Binder changes against the bacterial ribonuclease P protein component

The target is the ribonuclease P protein component from Bacteria, and the binder is a minibinder of 67 residues.

Target sequence: MSEKGQSNITVAPPRRFTLPKSRILRGKRNFQNLFSGTALIKSPSVNLRYTAFNTSEWDFKIGFISPKKTGNAVQRNNAKRVMRESFRLNQHEIIQTVQELGVGLHCVLIARNTNLRFAEVQTHVVTMLDELRNRLLSTNQTI
Starting binder, the first working design: NLFSEEKVRKAKFSYKIRQLIKREVAKNGSITEKEVVRKARKDGKKSGFSDKQIKKKVKKSVKYLQQ

Here is the predicted structure of the unmutated complex.
Amino acid sequence: MSEKGQSNITVAPPRRFTLPKSRILRGKRNFQNLFSGTALIKSPSVNLRYTAFNTSEWDFKIGFISPKKTGNAVQRNNAKRVMRESFRLNQHEIIQTVQELGVGLHCVLIARNTNLRFAEVQTHVVTMLDELRNRLLSTNQTI
Amino acid sequence: NLFSEEKVRKAKFSYKIRQLIKREVAKNGSITEKEVVRKARKDGKKSGFSDKQIKKKVKKSVKYLQQ
């Protein structure tokens, strides 16, 4: 290859997959507010509820819930862990979009059962996050 | 309702730039900034951005993807 003085861009994978505690949605009231709304995206293994709101400084928080009816405490904690890992590895585009929009977004992933396989859940979470991004960027979100 | 039309327009274009870069790097191993600007120009103009603004947004997207 001849030398042409060109600058090449190589895209490194994201170097930070950390999901800090400041991104974790906490408190019963915050979860109750999310469950009272109609903003829902479904998948076979996990559902996503969200609320977007205006704010002076952008913010993103996400929570993970496995309802008591889905299993015992060990099973539910494992389901939460699978959902958290699925989001953590795929967090970058939705958070960047929220930052670029300059809004607040609170989300919760809700397990439909505790028989969760990581690869399947990750596929569902990625698809739901893509749909969420499309809704945030659309002018006809709720008809 | 939720967001300004300008912010939505900017966020949409920035997302398209990042996806363009990711696709081209996955296919060809790399891409030049000039090529990103060239490939993004039509969509950027449709979105109401000048050539200078498109170049700036491409630089920002590259910086984000290289972190």

Structures and binding outcomes here all come from computation; none of them has been measured in an experiment.

The first mutant carries K22Q, in the binder's first helix. In the working design, Lys22 forms a salt bridge with the target's Glu93. The mutant is less likely to bind, by the model, so lysine stays. Gln22 has no steady contact with the target. Glutamine is polar but uncharged, so it cannot replace the salt bridge, which probably accounts for the loss.

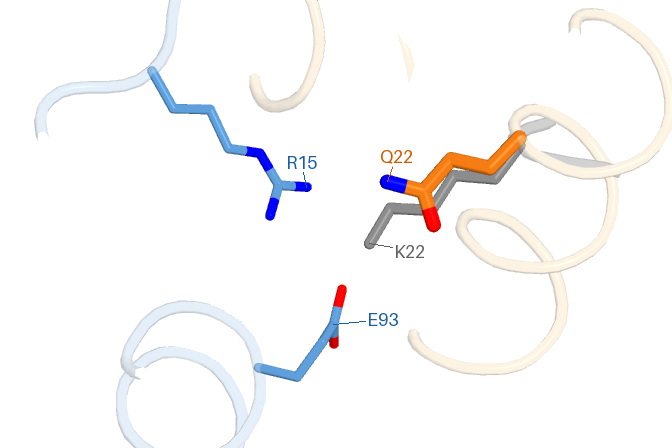
K22Q in close-up, with the old side chain in gray, the new one in orange and the target's Arg15 and Glu93 in blue. Here and below, any dashes link polar atoms that lie close in one sampled model; a bond that most other predictions lack is treated as absent in the text.

The next replacement is V36Y, in the second helix, where Val36 only grazes the target's Ile9. This mutant ranks worse, and the working design is unchanged. Yet Tyr36 does pack against Ile9, and the binder's Glu33 gains a backbone-to-backbone hydrogen bond with the target's Ser7. The contacts don't explain the result: more contact here comes with a poorer prediction.

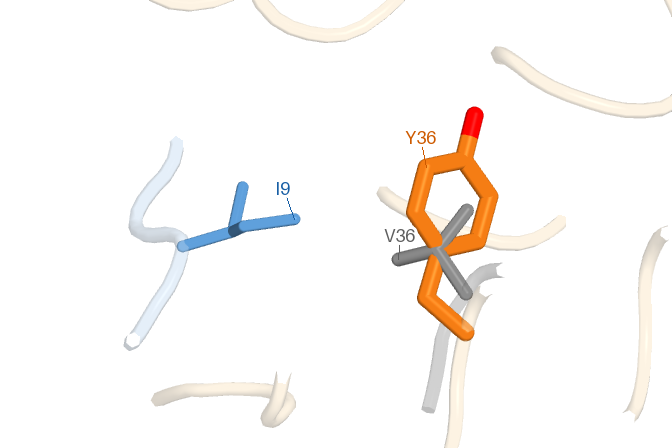
V36Y in close-up, with the target's Ile9.

R18K returns to the first helix. Arg18 lies against the target's Glu93 and Gln96 and forms salt bridges with Glu93 and Glu100. With lysine there, predicted affinity is far lower, and Arg18 is kept. The model no longer settles on a dependable placement of the binder, so there are no new contacts to read. Lysine keeps the positive charge, so charge alone does not seem to be enough; arginine's larger, flatter charged group may be what lets it serve two acidic residues at once.

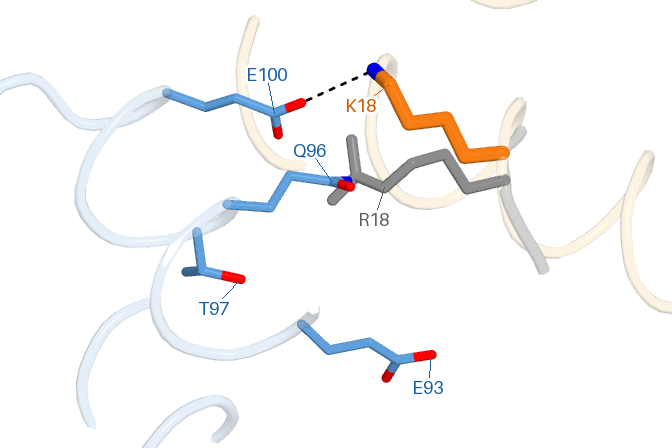
R18K in close-up, with the target's Glu93, Gln96, Thr97 and Glu100.

In Y15Q the replaced residue is Tyr15, also in the first helix, which packs on the target's Glu93 and Arg133 and hydrogen-bonds to Arg133. The mutant ranks worse than the working design and is dropped. Gln15 keeps a hydrogen bond to Arg133 but loses the packing, while the binder's Leu2 picks up contact with the target's Ile143. The likely cost is the aromatic ring, whose broad surface glutamine lacks.

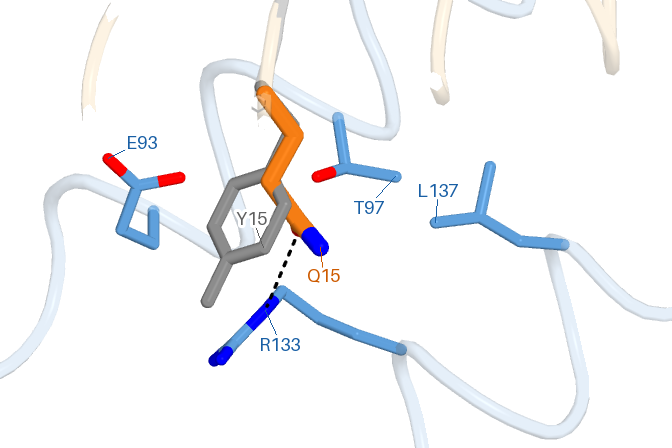
Y15Q in close-up, with the target's Glu93, Thr97, Arg133 and Leu137.

S30N changes a loop residue: Ser30 rests on the target's Asn8. By the model, this mutant is about as likely to bind as the working design, and serine stays. Asn30 leans on the target's Thr10 instead. Elsewhere, Leu2 gains contact with Ile143, while Lys12 loses its hydrogen bond to the backbone of Leu137 and Thr32 its packing on Gln6. One small polar side chain has replaced another, which fits a result close to neutral.

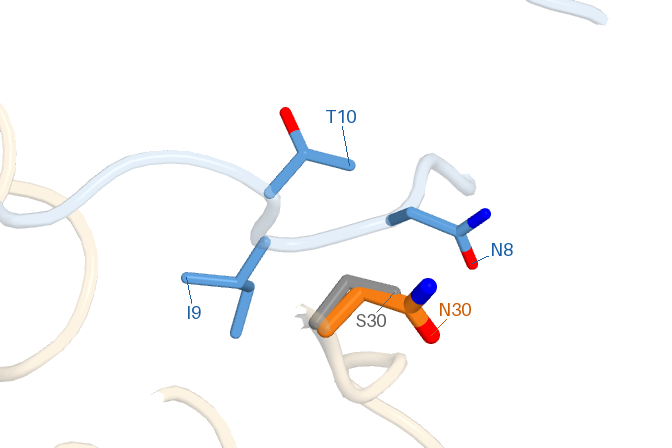
S30N in close-up, with the target's Asn8, Ile9 and Thr10.

Beside it in the same loop, I31V replaces Ile31, which packs on the target's Ile9 and pairs with it through a backbone-to-backbone hydrogen bond. Predicted affinity is essentially unchanged, and isoleucine is retained. Val31 keeps both the packing and the backbone bond. Valine is only slightly smaller and just as nonpolar, so little seems to be lost.

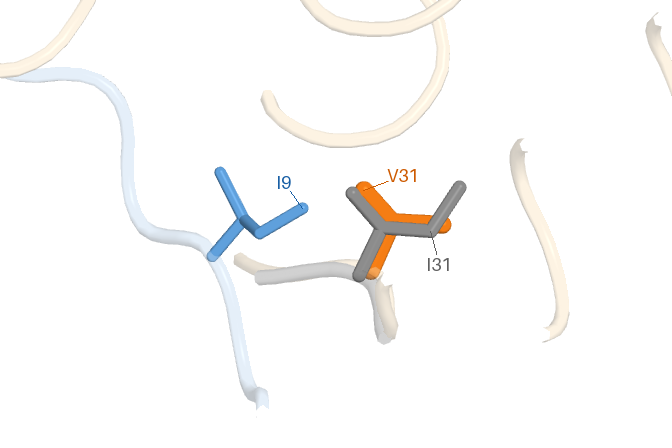
I31V in close-up, with the target's Ile9.

R18V revisits the arginine that bridges to Glu93 and Glu100, this time with a nonpolar side chain. The mutant ranks far worse, and arginine remains. As with lysine at this position, the model finds no placement it can trust. Valine can form neither salt bridge, and together the two mutants suggest that this site needs arginine's size as well as its charge.

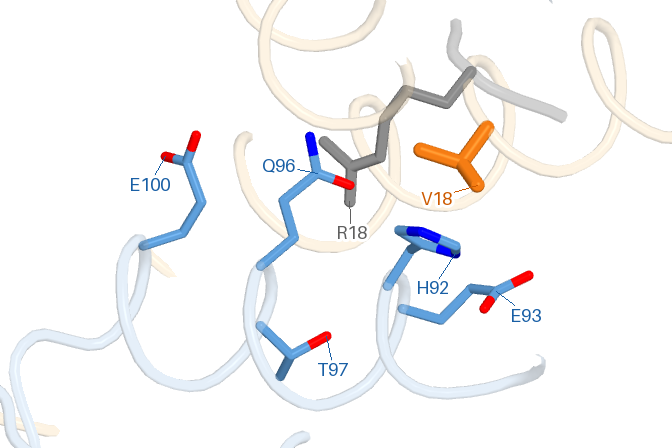
R18V in close-up, with the target's His92, Glu93, Gln96, Thr97 and Glu100.

I21E puts an acidic residue in the first helix where Ile21 makes light contact with the target's Ile9 and Val11. It is less likely to bind, by the model, and is not carried forward. Glu21 makes no steady contact, and two loop contacts also disappear: Ser30 with Asn8, and Thr32 with Gln6. A charged side chain is probably a poor match for a spot lined by two nonpolar residues.

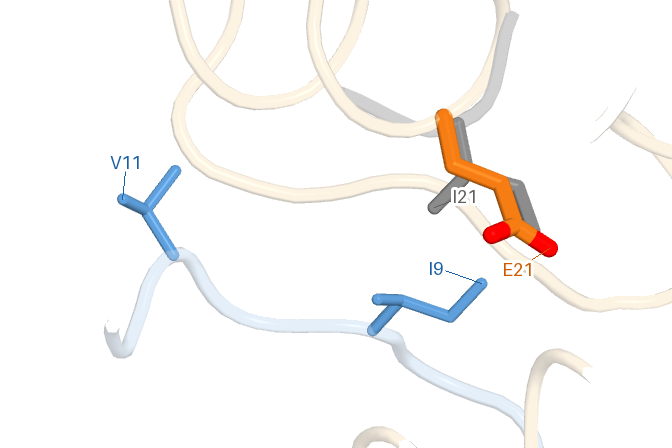
I21E in close-up, with the target's Ile9 and Val11.

V25E makes a similar swap one helical turn further on, at a residue that packs on the target's Val11. Here predicted affinity is about the same, and valine stays. Glu25 still packs on Val11, and its side chain adds a hydrogen bond to that residue's backbone. The binder's Leu65 gains a backbone-to-backbone bond with Ala12, but Lys12 and Tyr64 lose their hydrogen bonds to the backbones of Leu137 and His92. The new bond may offset the poorer match between a charge and a nonpolar neighbor.

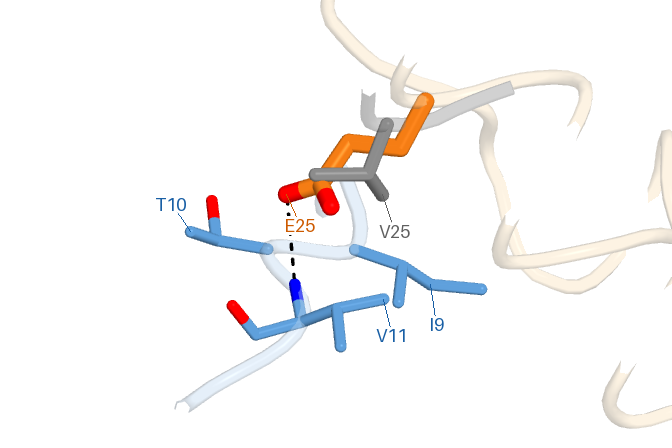
V25E in close-up, with the target's Ile9, Thr10 and Val11.

K12R concerns the first-helix lysine that packs on the target's Leu137 and hydrogen-bonds to its backbone. This mutant ranks better, so Arg12 becomes part of the working design. Arg12 keeps the hydrogen bond to the backbone of Leu137, though the packing on that residue is no longer seen, and Thr32 loses its contact with Gln6. The contact list alone does not show a gain; arginine's greater capacity for hydrogen bonding may help it hold this spot.

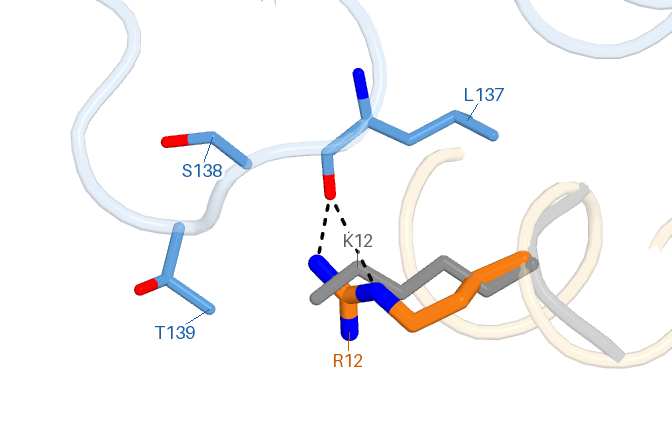
K12R in close-up, with the target's Leu137, Ser138 and Thr139.

R12Y tests an aromatic residue at the same position, in place of the arginine that now bonds to the backbone of Leu137. Predicted affinity is lower, and Arg12 is kept. Tyr12 packs on Leu137 but does not make the hydrogen bond. That suggests packing on Leu137 is no substitute for the polar contact with its backbone.

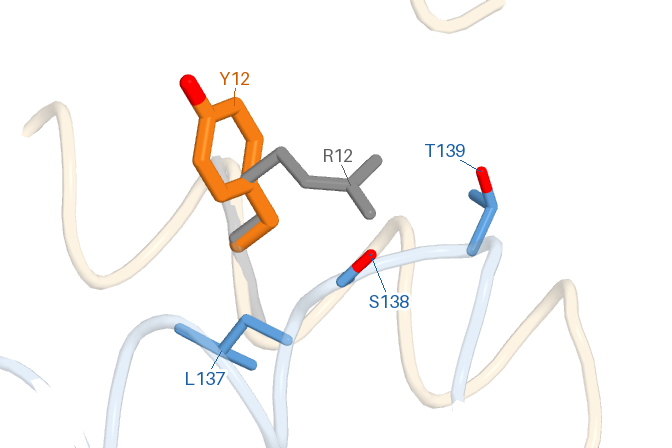
R12Y in close-up, with the target's Leu137, Ser138 and Thr139.

R12E swaps the same arginine for a shorter, negatively charged residue. By the model, the mutant is much less likely to bind, and the working design keeps arginine. Glu12 only brushes Leu137 and has lost the hydrogen bond, and Val8 no longer packs on the target's Leu101. Reversing the charge while shortening the side chain probably removes what arginine offers here.

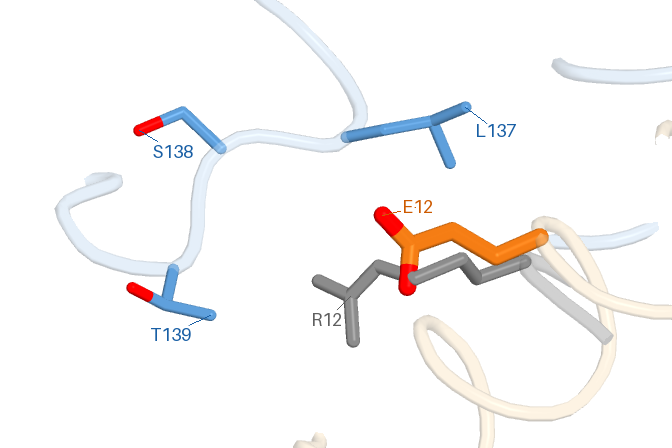
R12E in close-up, with the target's Leu137, Ser138 and Thr139.

A11S alters the small residue next door, Ala11, which packs on the target's Leu101. Though the change is tiny, the mutant ranks far worse and is set aside. Ser11 packs on and hydrogen-bonds to the target's Glu100 instead of resting on Leu101. Arg12 gains packing on Leu137, but Phe3 loses Ala52, Val8 loses Leu101 and Arg18 loses Gln96. A polar group is likely a poor partner for Leu101, and the new hydrogen bond does not make up for it.

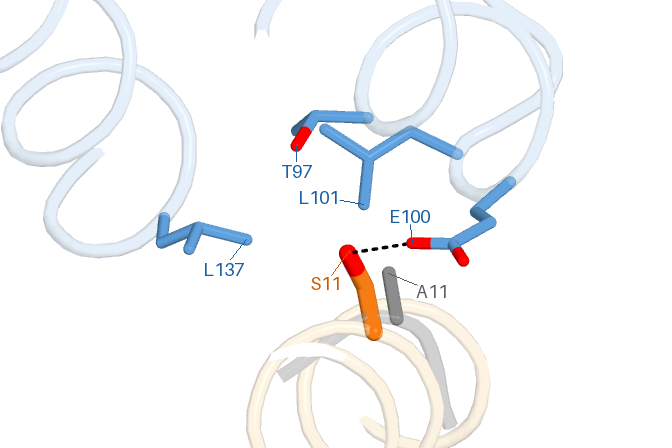
A11S in close-up, with the target's Thr97, Glu100, Leu101 and Leu137.

E33L is in the second helix, where Glu33 only skims the target's Ser7 and Ile9. The mutant is about as likely to bind as the working design, by the model, and glutamate stays. Leu33 packs on Ile9 and Leu2 gains Ile143, while Arg18 loses its packing on Gln96. A nonpolar side chain suits Ile9, but any benefit seems too small to change the ranking.

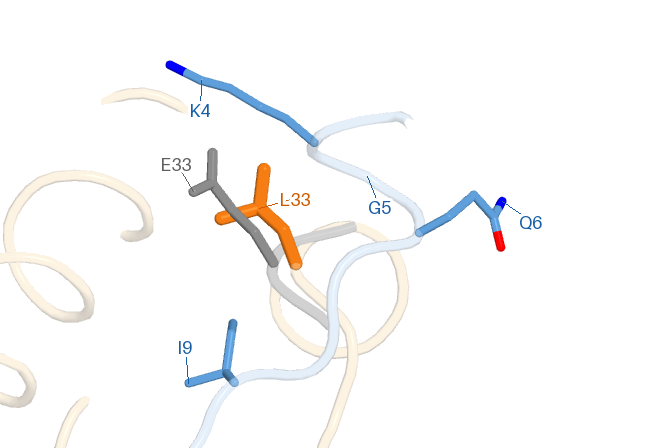
E33L in close-up, with the target's Lys4, Gly5, Gln6 and Ile9.

V8R replaces a first-helix valine that packs on the target's Leu101 and Leu137. Predicted affinity holds level, and Val8 is retained. Arg8 keeps both of those contacts, adds packing on Ser138 and hydrogen-bonds to the backbone of Leu136. Arg12 also gains packing on Leu137, while Arg18 loses Gln96. The contacts do not explain why these additions bring no predicted gain.

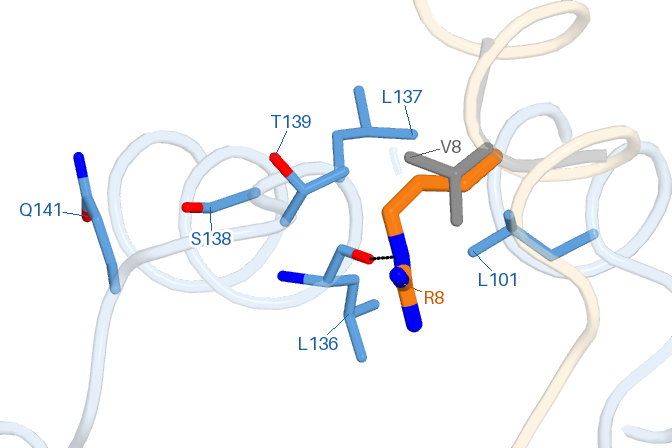
V8R in close-up, with the target's Leu101, Leu136, Leu137, Ser138, Thr139 and Gln141.

Y64W falls in the third helix, where Tyr64 packs on the target's Gln96 and hydrogen-bonds to the backbone of His92. The mutant ranks better, and Trp64 joins Arg12 in the working design. Trp64 packs on His92, Glu93 and Gln96 and hydrogen-bonds to Gln96. Tryptophan's larger aromatic surface probably accounts for the wider contact.

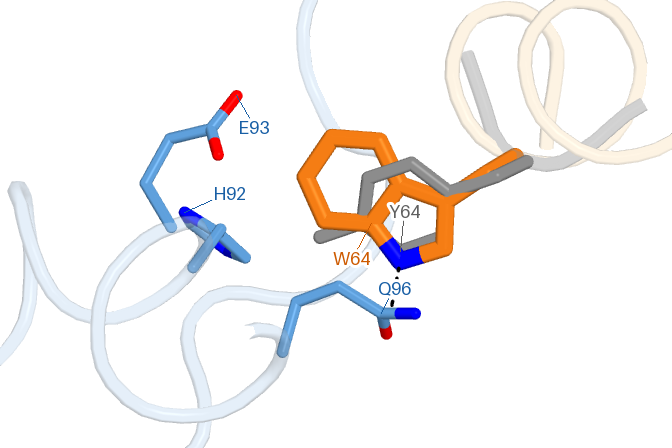
Y64W in close-up, with the target's His92, Glu93 and Gln96.

That mutant is the best design overall. It differs from the starting binder by K12R and Y64W, and its predicted affinity is far higher than the start's, with a confidently modelled interface.

Final binder: NLFSEEKVRKARFSYKIRQLIKREVAKNGSITEKEVVRKARKDGKKSGFSDKQIKKKVKKSVKWLQQ

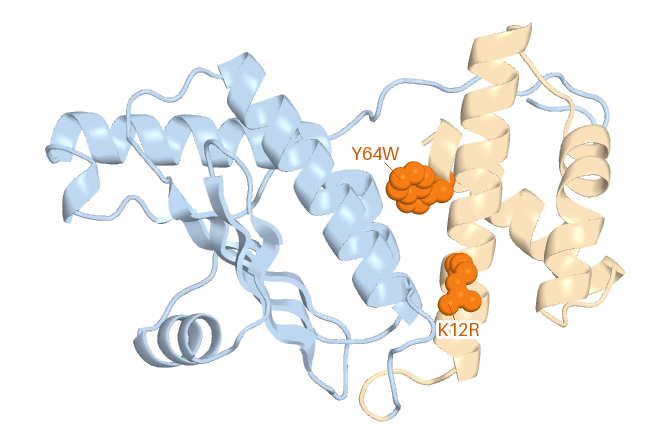
The whole final complex, with the target in pale blue, the binder in pale orange and the side chains that differ from the start as orange spheres.

What this target wants, as far as the predictions go, is a first helix that matches charge with charge and keeps its nonpolar contacts nonpolar. Position 18 is the most demanding: it favors arginine, facing Glu93 and Glu100, and neither lysine nor valine stands in for it. Position 22 favors a positive charge opposite Glu93, and position 15 an aromatic ring that can also hydrogen-bond to Arg133.

Position 12 favors a long, positively charged side chain that reaches the backbone of Leu137, with arginine ahead of lysine; tyrosine is worse and glutamate much worse. Position 11 should stay small and nonpolar against Leu101, since even serine is predicted to be costly. In the third helix, position 64 favors a large aromatic residue over His92, Glu93 and Gln96, with tryptophan ahead of tyrosine.

Around Ile9 and Val11 the picture is mixed. Glutamate is unfavorable at position 21 but tolerated at 25, and tyrosine at 36 is unfavorable despite added packing. Positions 8, 30, 31 and 33 each accepted the one replacement tried with little predicted change, so they look like places with some freedom. The general caution is that an extra contact is not in itself a gain: the predictions favor keeping the charged and aromatic anchors in place before adding new contacts at the edges.